# Shaping a nanobody interface against ammonia monooxygenase

The target is a protein annotated as ammonia monooxygenase, possibly a single domain of it.

Target sequence: MTAFRRLSRVLAKCEEDRLFFNCPGCDMVHGISHGSGPGPRWGWNGDVDKPTFTPSVLVTWSEPSDNPGEFDDASKDVKKVCHSFVTDGRIQFLGDCTHALAGQTVGLPGLSEDYL

Its site combines strands bearing hydrophobic and charged side chains with neighbouring loops and helices. The binder is a 124-residue nanobody, and numbering runs sequentially along each chain, not by an antibody scheme.

Starting nanobody: QVQLQESGGGLVQPGGSLRLSCAASGFTKNLLTYSWVRQAPGEGREWVSDIIWNVVEMFYADSVKGRFTIARDNVKNTLYLLMDSLKSDDTAVYYCARGDRNRFGGGIDYLDHWGQGTQVTVSS

In silico complex, binder last:
């Protein structure tokens, strides 16, 4: 069984190669893979307090419309984008983000105990 | 007590679309895995898709990649399976399920709570 383990105020791990951080733009946790293994891999500077990941972190997904009359209409699905650079413990959101922090750079927030 | 209730099943033609919902009630942990699992007549259960509720990471069986999308609505505590390009092989009872522990990628052995299922039938 796999459990999350806190590495620092801002960073947690799961398994040998997965890192997780709280995204203030999405109000969610994002995960990346590092090291060797299948799938896309990020470079990590090894710093648990001020992580840097390379290249950018891009997370995309779709949600059905909140309007009940539009739930079954795929043309009304809402596309979400969170695109960022994480550098020295700060997260820089690119302009293509669909959330309110698009184009801004902020410090990584803490991971609350509720995530672990 | 965790309760899961699927809805949205029905009869569709091949190539059609259908969208399933799973209402979750009871307490929801942030990093728990929610899954869609299906069972065709006379067959075993087949894992379809996972999402870790508060992580934007979704996983799909090879048989459904590119055609199915798992989604969730955190406000409504609702899990979705958005099915496009349906084939006769997709005919099954579809279950939503939840594990009490986090994990990544396919498999049903860690799913602790199951809904009652909703029938999806794809036929011309």
């Amino acid at each position: 069984m796999t459990a999350f383990r806190r590495l620092s105020r801002v960073l947690a791990k799961c398994e040998e190669d997965r890192l997780f951080f709280n995204c203030p733009g999405c109000d969610m946790v994002h995960g990346i893979s590092h090291g060797s293994g299948p799938g896309p891999r990020w470079g990590w500077n090894g710093d648990v307090d001020k992580p840097t990941f390379t290249p950018s972190v891009l997370v995309t997904w779709s949600e059905p419309s909140d309007n009940p009359g539009e739930f079954d209409d795929a043309s009304k699905d809402v596309k979400k984008v969170c695109h960022s650079f994480v550098t020295d413990g700060r997260i820089q959101f690119l302009g293509d983000c669909t959330h309110a922090l698009a184009g801004q750079t902020v410090g990584l927030p803490g991971l609350s105990e509720d995530y672990l | 007590q965790v309760q899961l209730q699927e809805s949205g099943g029905g009869l569709v033609q091949p190539g059609g679309s259908l969208r399933l919902s799973c209402a979750a009630s009871g307490f929801t942990k942030n990093l728990l895995t929610y899954s869609w699992v299906r069972q065709a007549p006379g067959e075993g259960r087949e894992w379809v898709s996972d999402i870790i509720w508060n992580v934007v990471e979704m996983f799909y069986a090879d048989s459904v990649k590119g055609r199915f999308t798992i989604a969730r609505d955190n406000v409504k505590n609702t899990l979705y399976l958005l099915m496009d390009s349906l084939k006769s092989d997709d005919t099954a009872v579809y279950y939503c399920a939840r594990g009490d522990r986090n994990r990544f990628g396919g498999g049903i052995d860690y799913l602790d709570h199951w809904g009652q299922g909703t029938q999806v039938t794809v036929s011309s």

All structures and binding effects described here are computed, not measured. Each trial makes replacements in the best design so far, called the reference, and is compared with it.

## The binding loops and the surface around target F4 and V29

Trial 1, L31→I + E57→T, is predicted to be severely damaging. In the reference, binder L31 in CDR1 rests against target F4 and Y115, while binder E57 in CDR2 forms a salt bridge with target R18. The variant cannot be placed reliably. Losing the charge is a plausible cause, but the reshaped side chain at 31 may also matter.

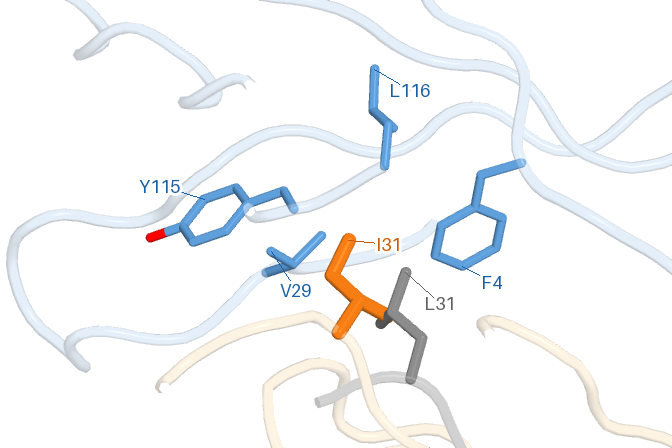
L31→I beside target F4, V29 and Y115, with the old side chain gray, the new one orange and target residues blue. The close-ups each come from a single predicted structure, whose polar contacts are dashed; some don't hold up in repeat predictions, and the text doesn't count them.

With R101→L + N102→M in trial 2, predicted binding is stronger. In CDR3, R101 has no stable partner, whereas leucine meets target M1. Methionine at 102 keeps the contact with target F4 and adds C14. Either added nonpolar contact may help, and both replacements enter the reference.

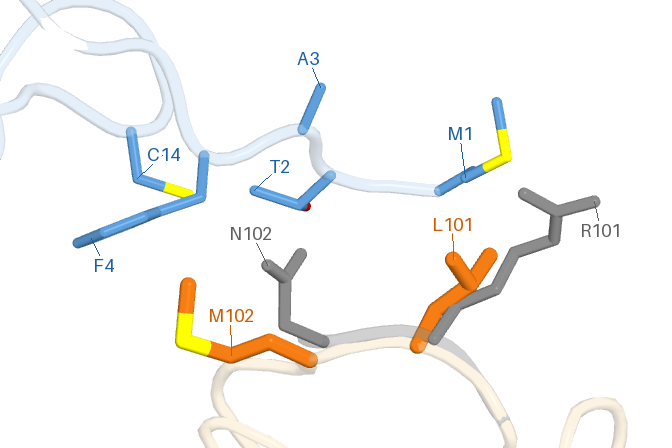
R101→L + N102→M near target M1, F4 and C14.

Trial 3, V55→A + V56→P, ranks far worse. Binder V55 normally lies against target F20 and V29, and binder V56 against target M28 and W61. No dependable complex emerges. Proline restricts the backbone and removes its amide hydrogen, which may disturb CDR2, although its effect is not isolated.

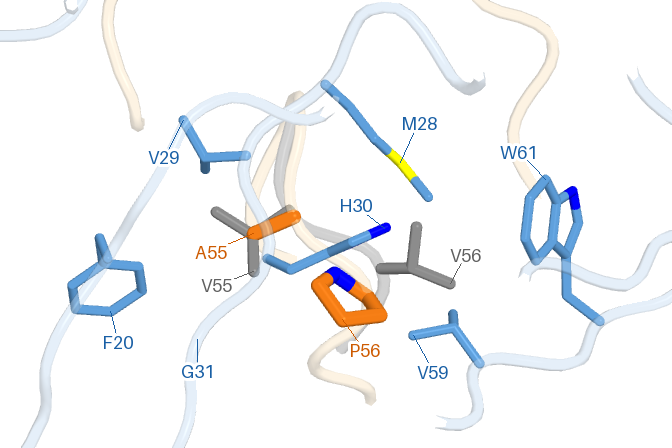
V55→A + V56→P among target F20, M28, V29 and W61.

Predicted affinity decreases with N54→S + V55→L in trial 4. Serine still touches target V29 but lacks the asparagine residue's backbone hydrogen bond to it. Leucine adds target H30 to the valine's contacts, while binder F104 loses target F20. The extra bulk may shift the loop out of register.

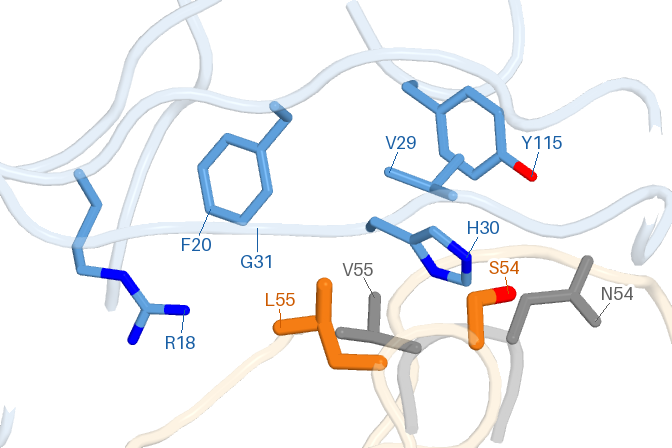
N54→S + V55→L beside target F20, V29 and H30.

Trial 5, N30→G + L31→V + L101→W, is inferior by the score. Position 30 still only grazes target D114, and tryptophan meets target M1 as leucine does. The shorter valine keeps target F4 and Y115 but loses V29, suggesting that reach matters at 31.

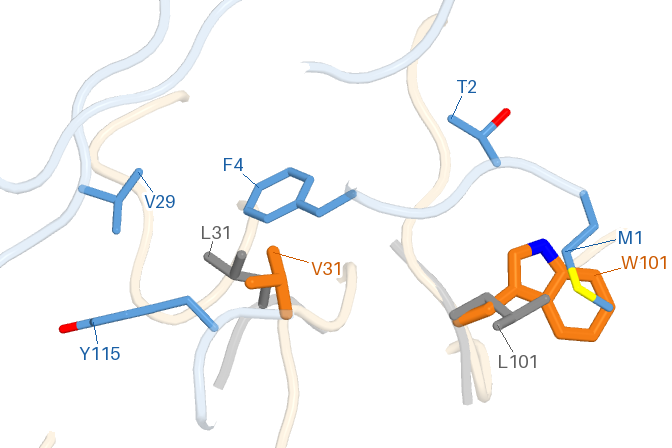
L31→V + L101→W with target M1, F4, V29 and Y115.

## CDR2 and CDR3 around target R18 and F20

In trial 6, E57→R + F104→Y makes predicted binding much weaker. Arginine puts a positive charge where glutamate pairs with target R18, and tyrosine adds a hydroxyl to a ring lying against target T2, C14, E15 and F20. Repulsion is a reasonable explanation, but there is no trustworthy bound model to confirm it.

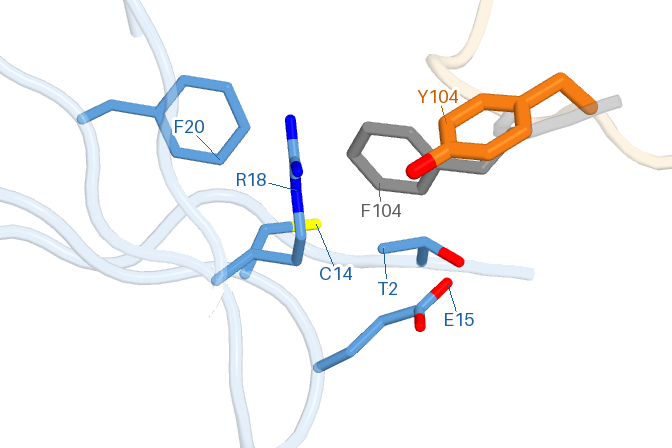
F104→Y, overlaid on the reference pose, near target C14, E15, R18 and F20.

Trial 7, M102→A + F104→L, is predicted to be tolerated, with essentially no change in rank. Alanine keeps target F4 but loses C14, and leucine touches target E15 and R18 in place of the ring's broader patch. Neither large side chain seems indispensable, though new contacts elsewhere may compensate. The reference stays unchanged.

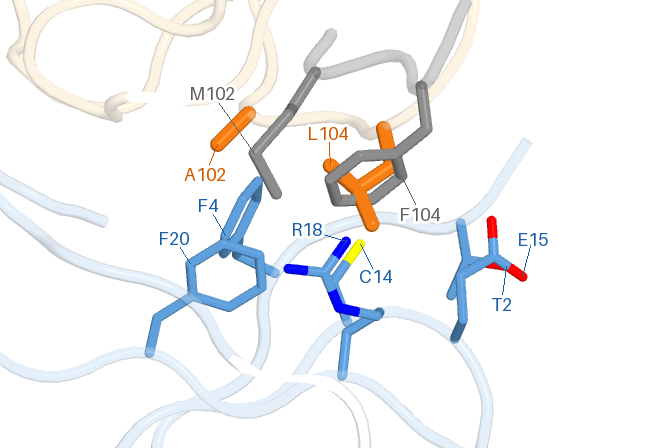
M102→A + F104→L beside target F4, C14, E15 and R18.

V56→P + M102→P, in trial 8, ranks far worse. The original residues cover target M28 and W61 from CDR2 and target F4 and C14 from CDR3. The variant has no reliable placement, perhaps because one or both loops cannot accommodate proline.

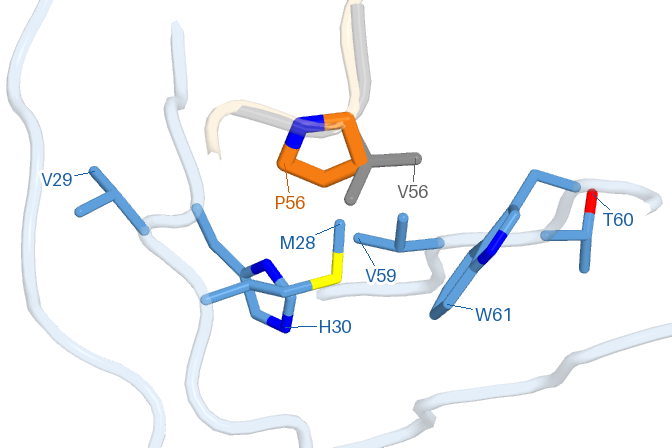
V56→P near target M28, V29 and W61.

## Backbone pairing at target V29, D114 and Y115

Predicted affinity increases in trial 9, N30→R + V55→A. Residue 30 goes from brushing target D114 to forming a backbone hydrogen bond with it, while alanine gives up target F20 and keeps V29. Further backbone bonds join binder L31 to target Y115 and binder V56 to target V29, and binder K29 meets target D114. Both loops may be seating more closely, and the pair is carried forward.

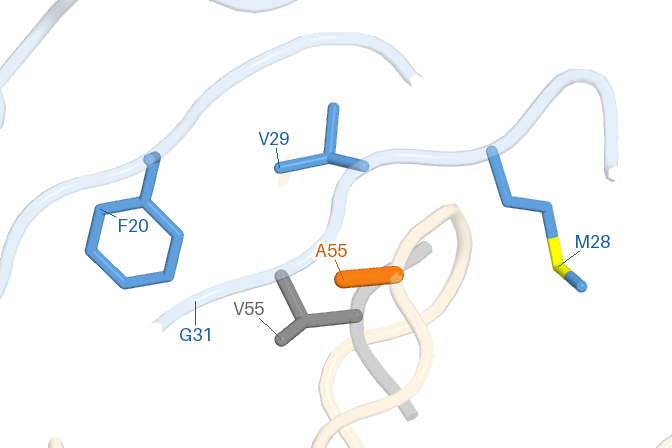
V55→A beside target F20, M28, V29 and G31.

Trial 10, R30→A + D100→Y + L101→Y, is markedly inferior by the score. Alanine preserves the bond to target D114, the tyrosines reach target M1, T2 and F4, and binder R103 gains salt bridges, though it also nears target R18. However, binder L31 stops nestling against target Y115, and binder V56 loses its bond to target V29. The CDR3 gains may come at the other loops' expense.

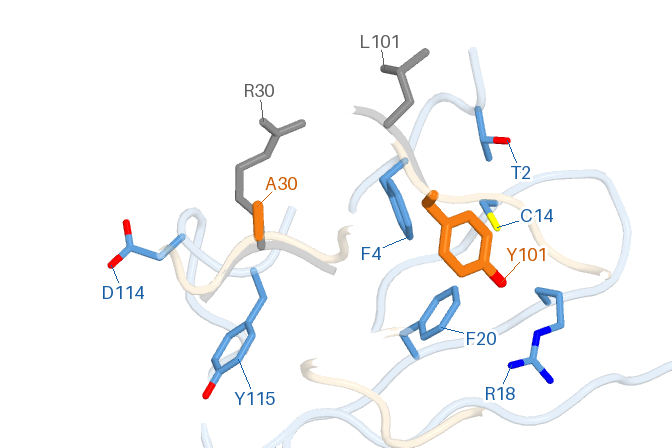
R30→A + L101→Y near target T2, F4 and D114, with the reference overlaid on the new pose.

With V56→L + F104→I in trial 11, predicted binding is weaker. Leucine retains target M28 and W61 but loses H30, V59 and the backbone bond to V29. Isoleucine keeps target C14 and E15 while losing R18 and F20. Valine's compact shape may suit the strand surface better.

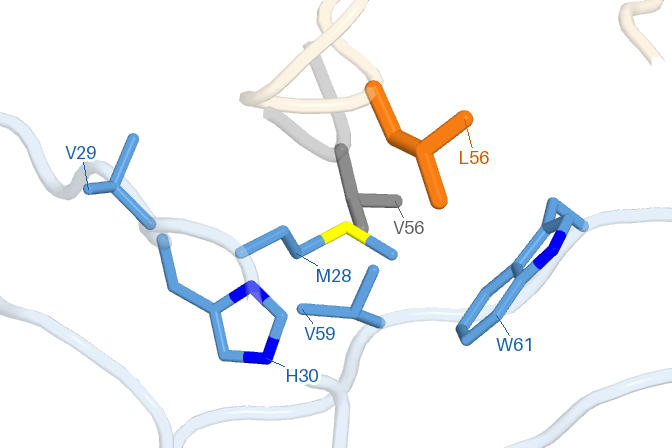
V56→L among target M28, V29, H30, V59 and W61.

Trial 12, E57→L + M102→G, is predicted to be highly damaging. Leucine still lies against target F20, but lacks glutamate's salt bridge to target R18 and hydrogen bond to the backbone of target G31. Glycine leaves only glancing contacts where methionine covers target F4, C14 and F20. Either loss could account for the result.

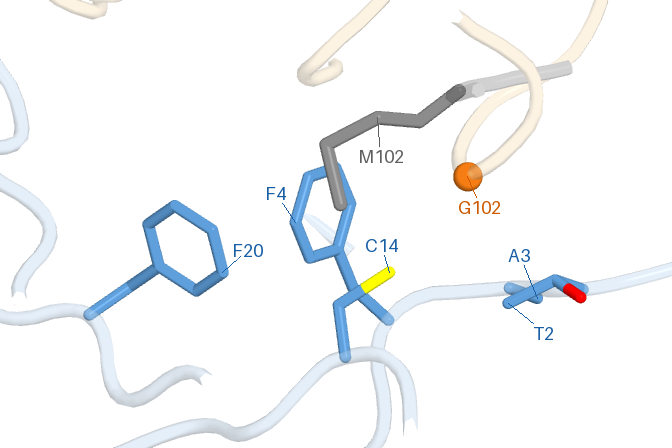
M102→G near target F4, C14 and F20.

Predicted affinity decreases sharply with N54→D + D100→T + L101→F in trial 13. Aspartate keeps the backbone bond to target V29 but loses Y115, and CDR1 also sheds contacts with target D114 and Y115. Position 100 remains unengaged and 101 still meets target M1, so the new charge at 54 is a plausible, unproven cause.

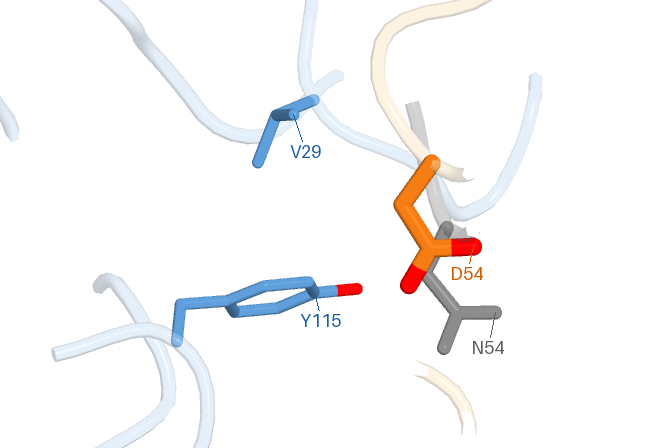
N54→D with target V29 and Y115.

Trial 14, L31→F + M58→L, ranks much worse. Phenylalanine touches the same target residues as L31 but loses the backbone bond to target Y115. Leucine at 58 scarcely reaches target W61, on which methionine rests, and binder V56 loses its bond to target V29. The altered shapes may hinder backbone pairing.

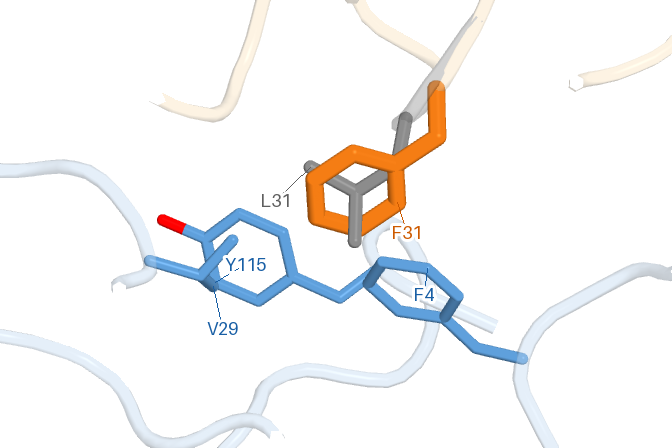
L31→F beside target F4, V29 and Y115.

R30→Y + N54→L, in trial 15, is predicted to be damaging. Leucine preserves asparagine's contacts with target V29 and Y115. Tyrosine leans on target D114 without the backbone bond, and binder L31 loses its own bond to target Y115, which suggests a less well seated CDR1.

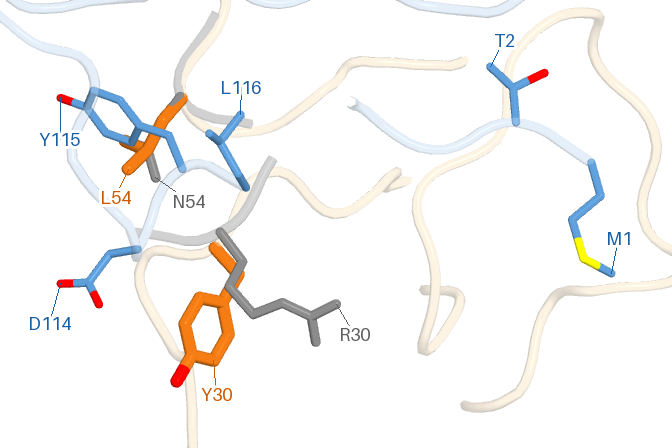
R30→Y + N54→L near target D114, Y115 and L116.

## CDR3 and the ends of the target chain

Trial 16, D100→E + L101→D + M102→Q, is predicted to be advantageous. Position 100 still has no steady partner, and aspartate at 101 leaves target M1 and just skims T2. Glutamine keeps target F4, gives up C14 and F20, and hydrogen-bonds to the backbone of target Y115. This bond may outweigh the lost nonpolar contacts, although the added negative charge could also contribute. All three replacements join the reference.

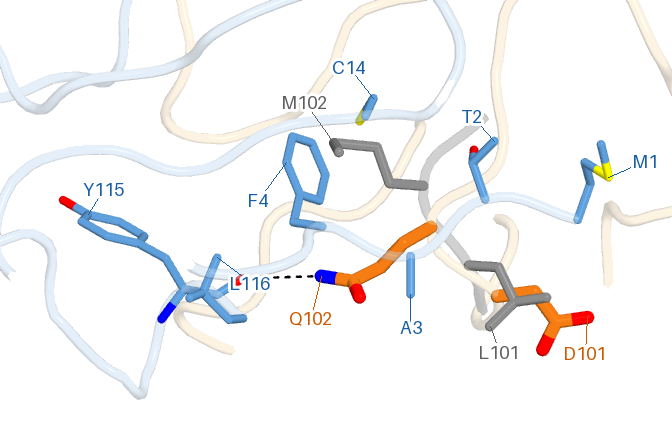
L101→D + M102→Q with target M1, T2, F4 and Y115.

In trial 17, R30→L + V56→P + R103→N gives far weaker predicted binding. Binder R30 and V56 normally make backbone bonds to target D114 and V29, while binder R103 has no lasting contact. As with the other variants carrying proline at 56, no credible complex forms in the model, pointing to that replacement as the likely cause.

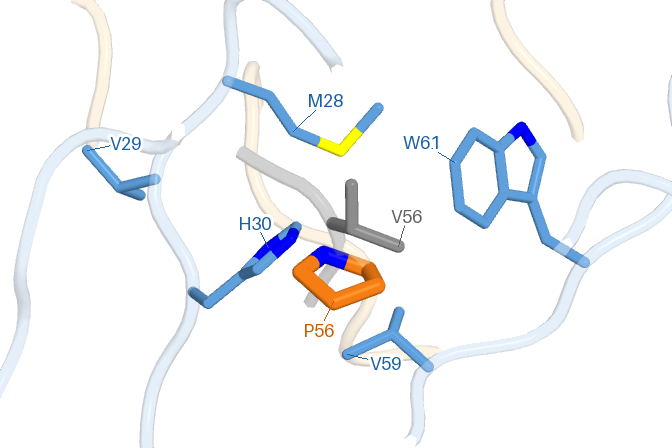
V56→P among target M28, V29, H30 and W61.

Trial 18, D101→P + R103→G, ranks worse. Proline gains contact with target A3 and F4, the glycine backbone bonds to target E15, and binder F104 covers more surface. Yet binder Q102 loses both target F4 and its bond to Y115, apparently a poor exchange.

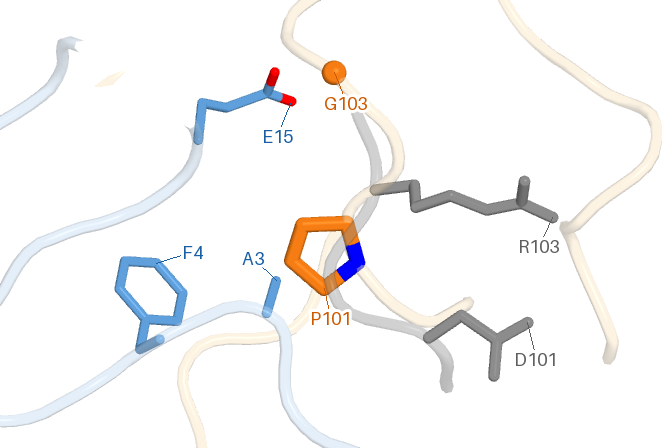
D101→P + R103→G near target A3, F4 and E15, with the reference overlaid on the new pose.

Q102→T + R103→T, in trial 19, is inferior by the score. Threonine at 103 picks up target T2, but at 102 it only brushes target F4, Y115 and their neighbours. It is probably too short to reproduce glutamine's hydrogen bond.

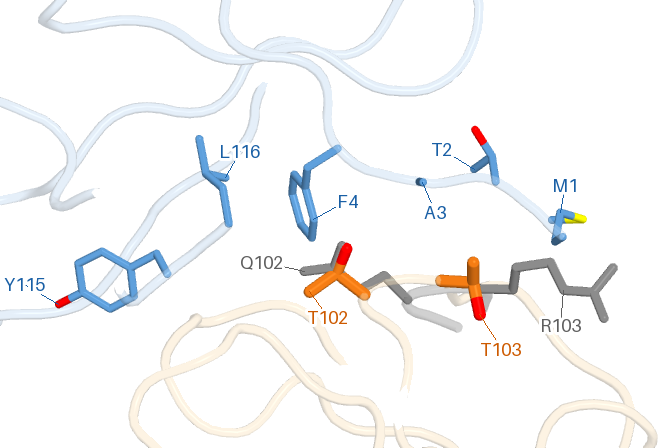
Q102→T + R103→T beside target T2, F4 and Y115.

## The whole interface

The best design is that of trial 16, whose predicted binding is far stronger than that of the starting nanobody. It carries N30→R + V55→A + D100→E + R101→D + N102→Q, and its interface is modelled with confidence.

Final nanobody: QVQLQESGGGLVQPGGSLRLSCAASGFTKRLLTYSWVRQAPGEGREWVSDIIWNAVEMFYADSVKGRFTIARDNVKNTLYLLMDSLKSDDTAVYYCARGEDQRFGGGIDYLDHWGQGTQVTVSS

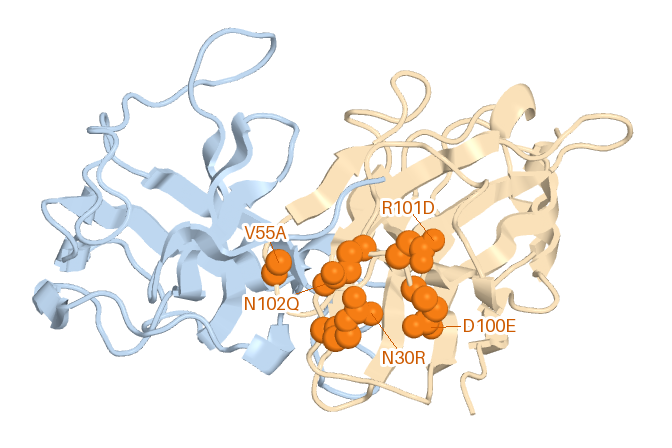
The final complex, with the target pale blue, the binder pale orange and side chains that differ from the start as orange spheres.

The predictions favor backbone pairing supported by well-fitted side chains, although grouped replacements make each individual preference an inference. In CDR1, binder R30 and L31 pair with target D114 and Y115, and the medium-sized leucine also spans target F4 and V29. In CDR2, the favored pattern is neutral N54, small A55, compact V56 against target V29 and W61, acidic E57 facing target R18, and flexible M58 on target W61.

In CDR3, the predictions favor a polar side chain at 102 long enough to reach the backbone of target Y115, with a hydrophobic residue at 104. Framework R19 and Y80 both contact target F71, but no trial tests them. The changes to avoid are proline at 56, loss of the acid at 57, a negative charge at 54, extra bulk at 31, 55 or 56, and added CDR3 contacts that cost existing hydrogen bonds.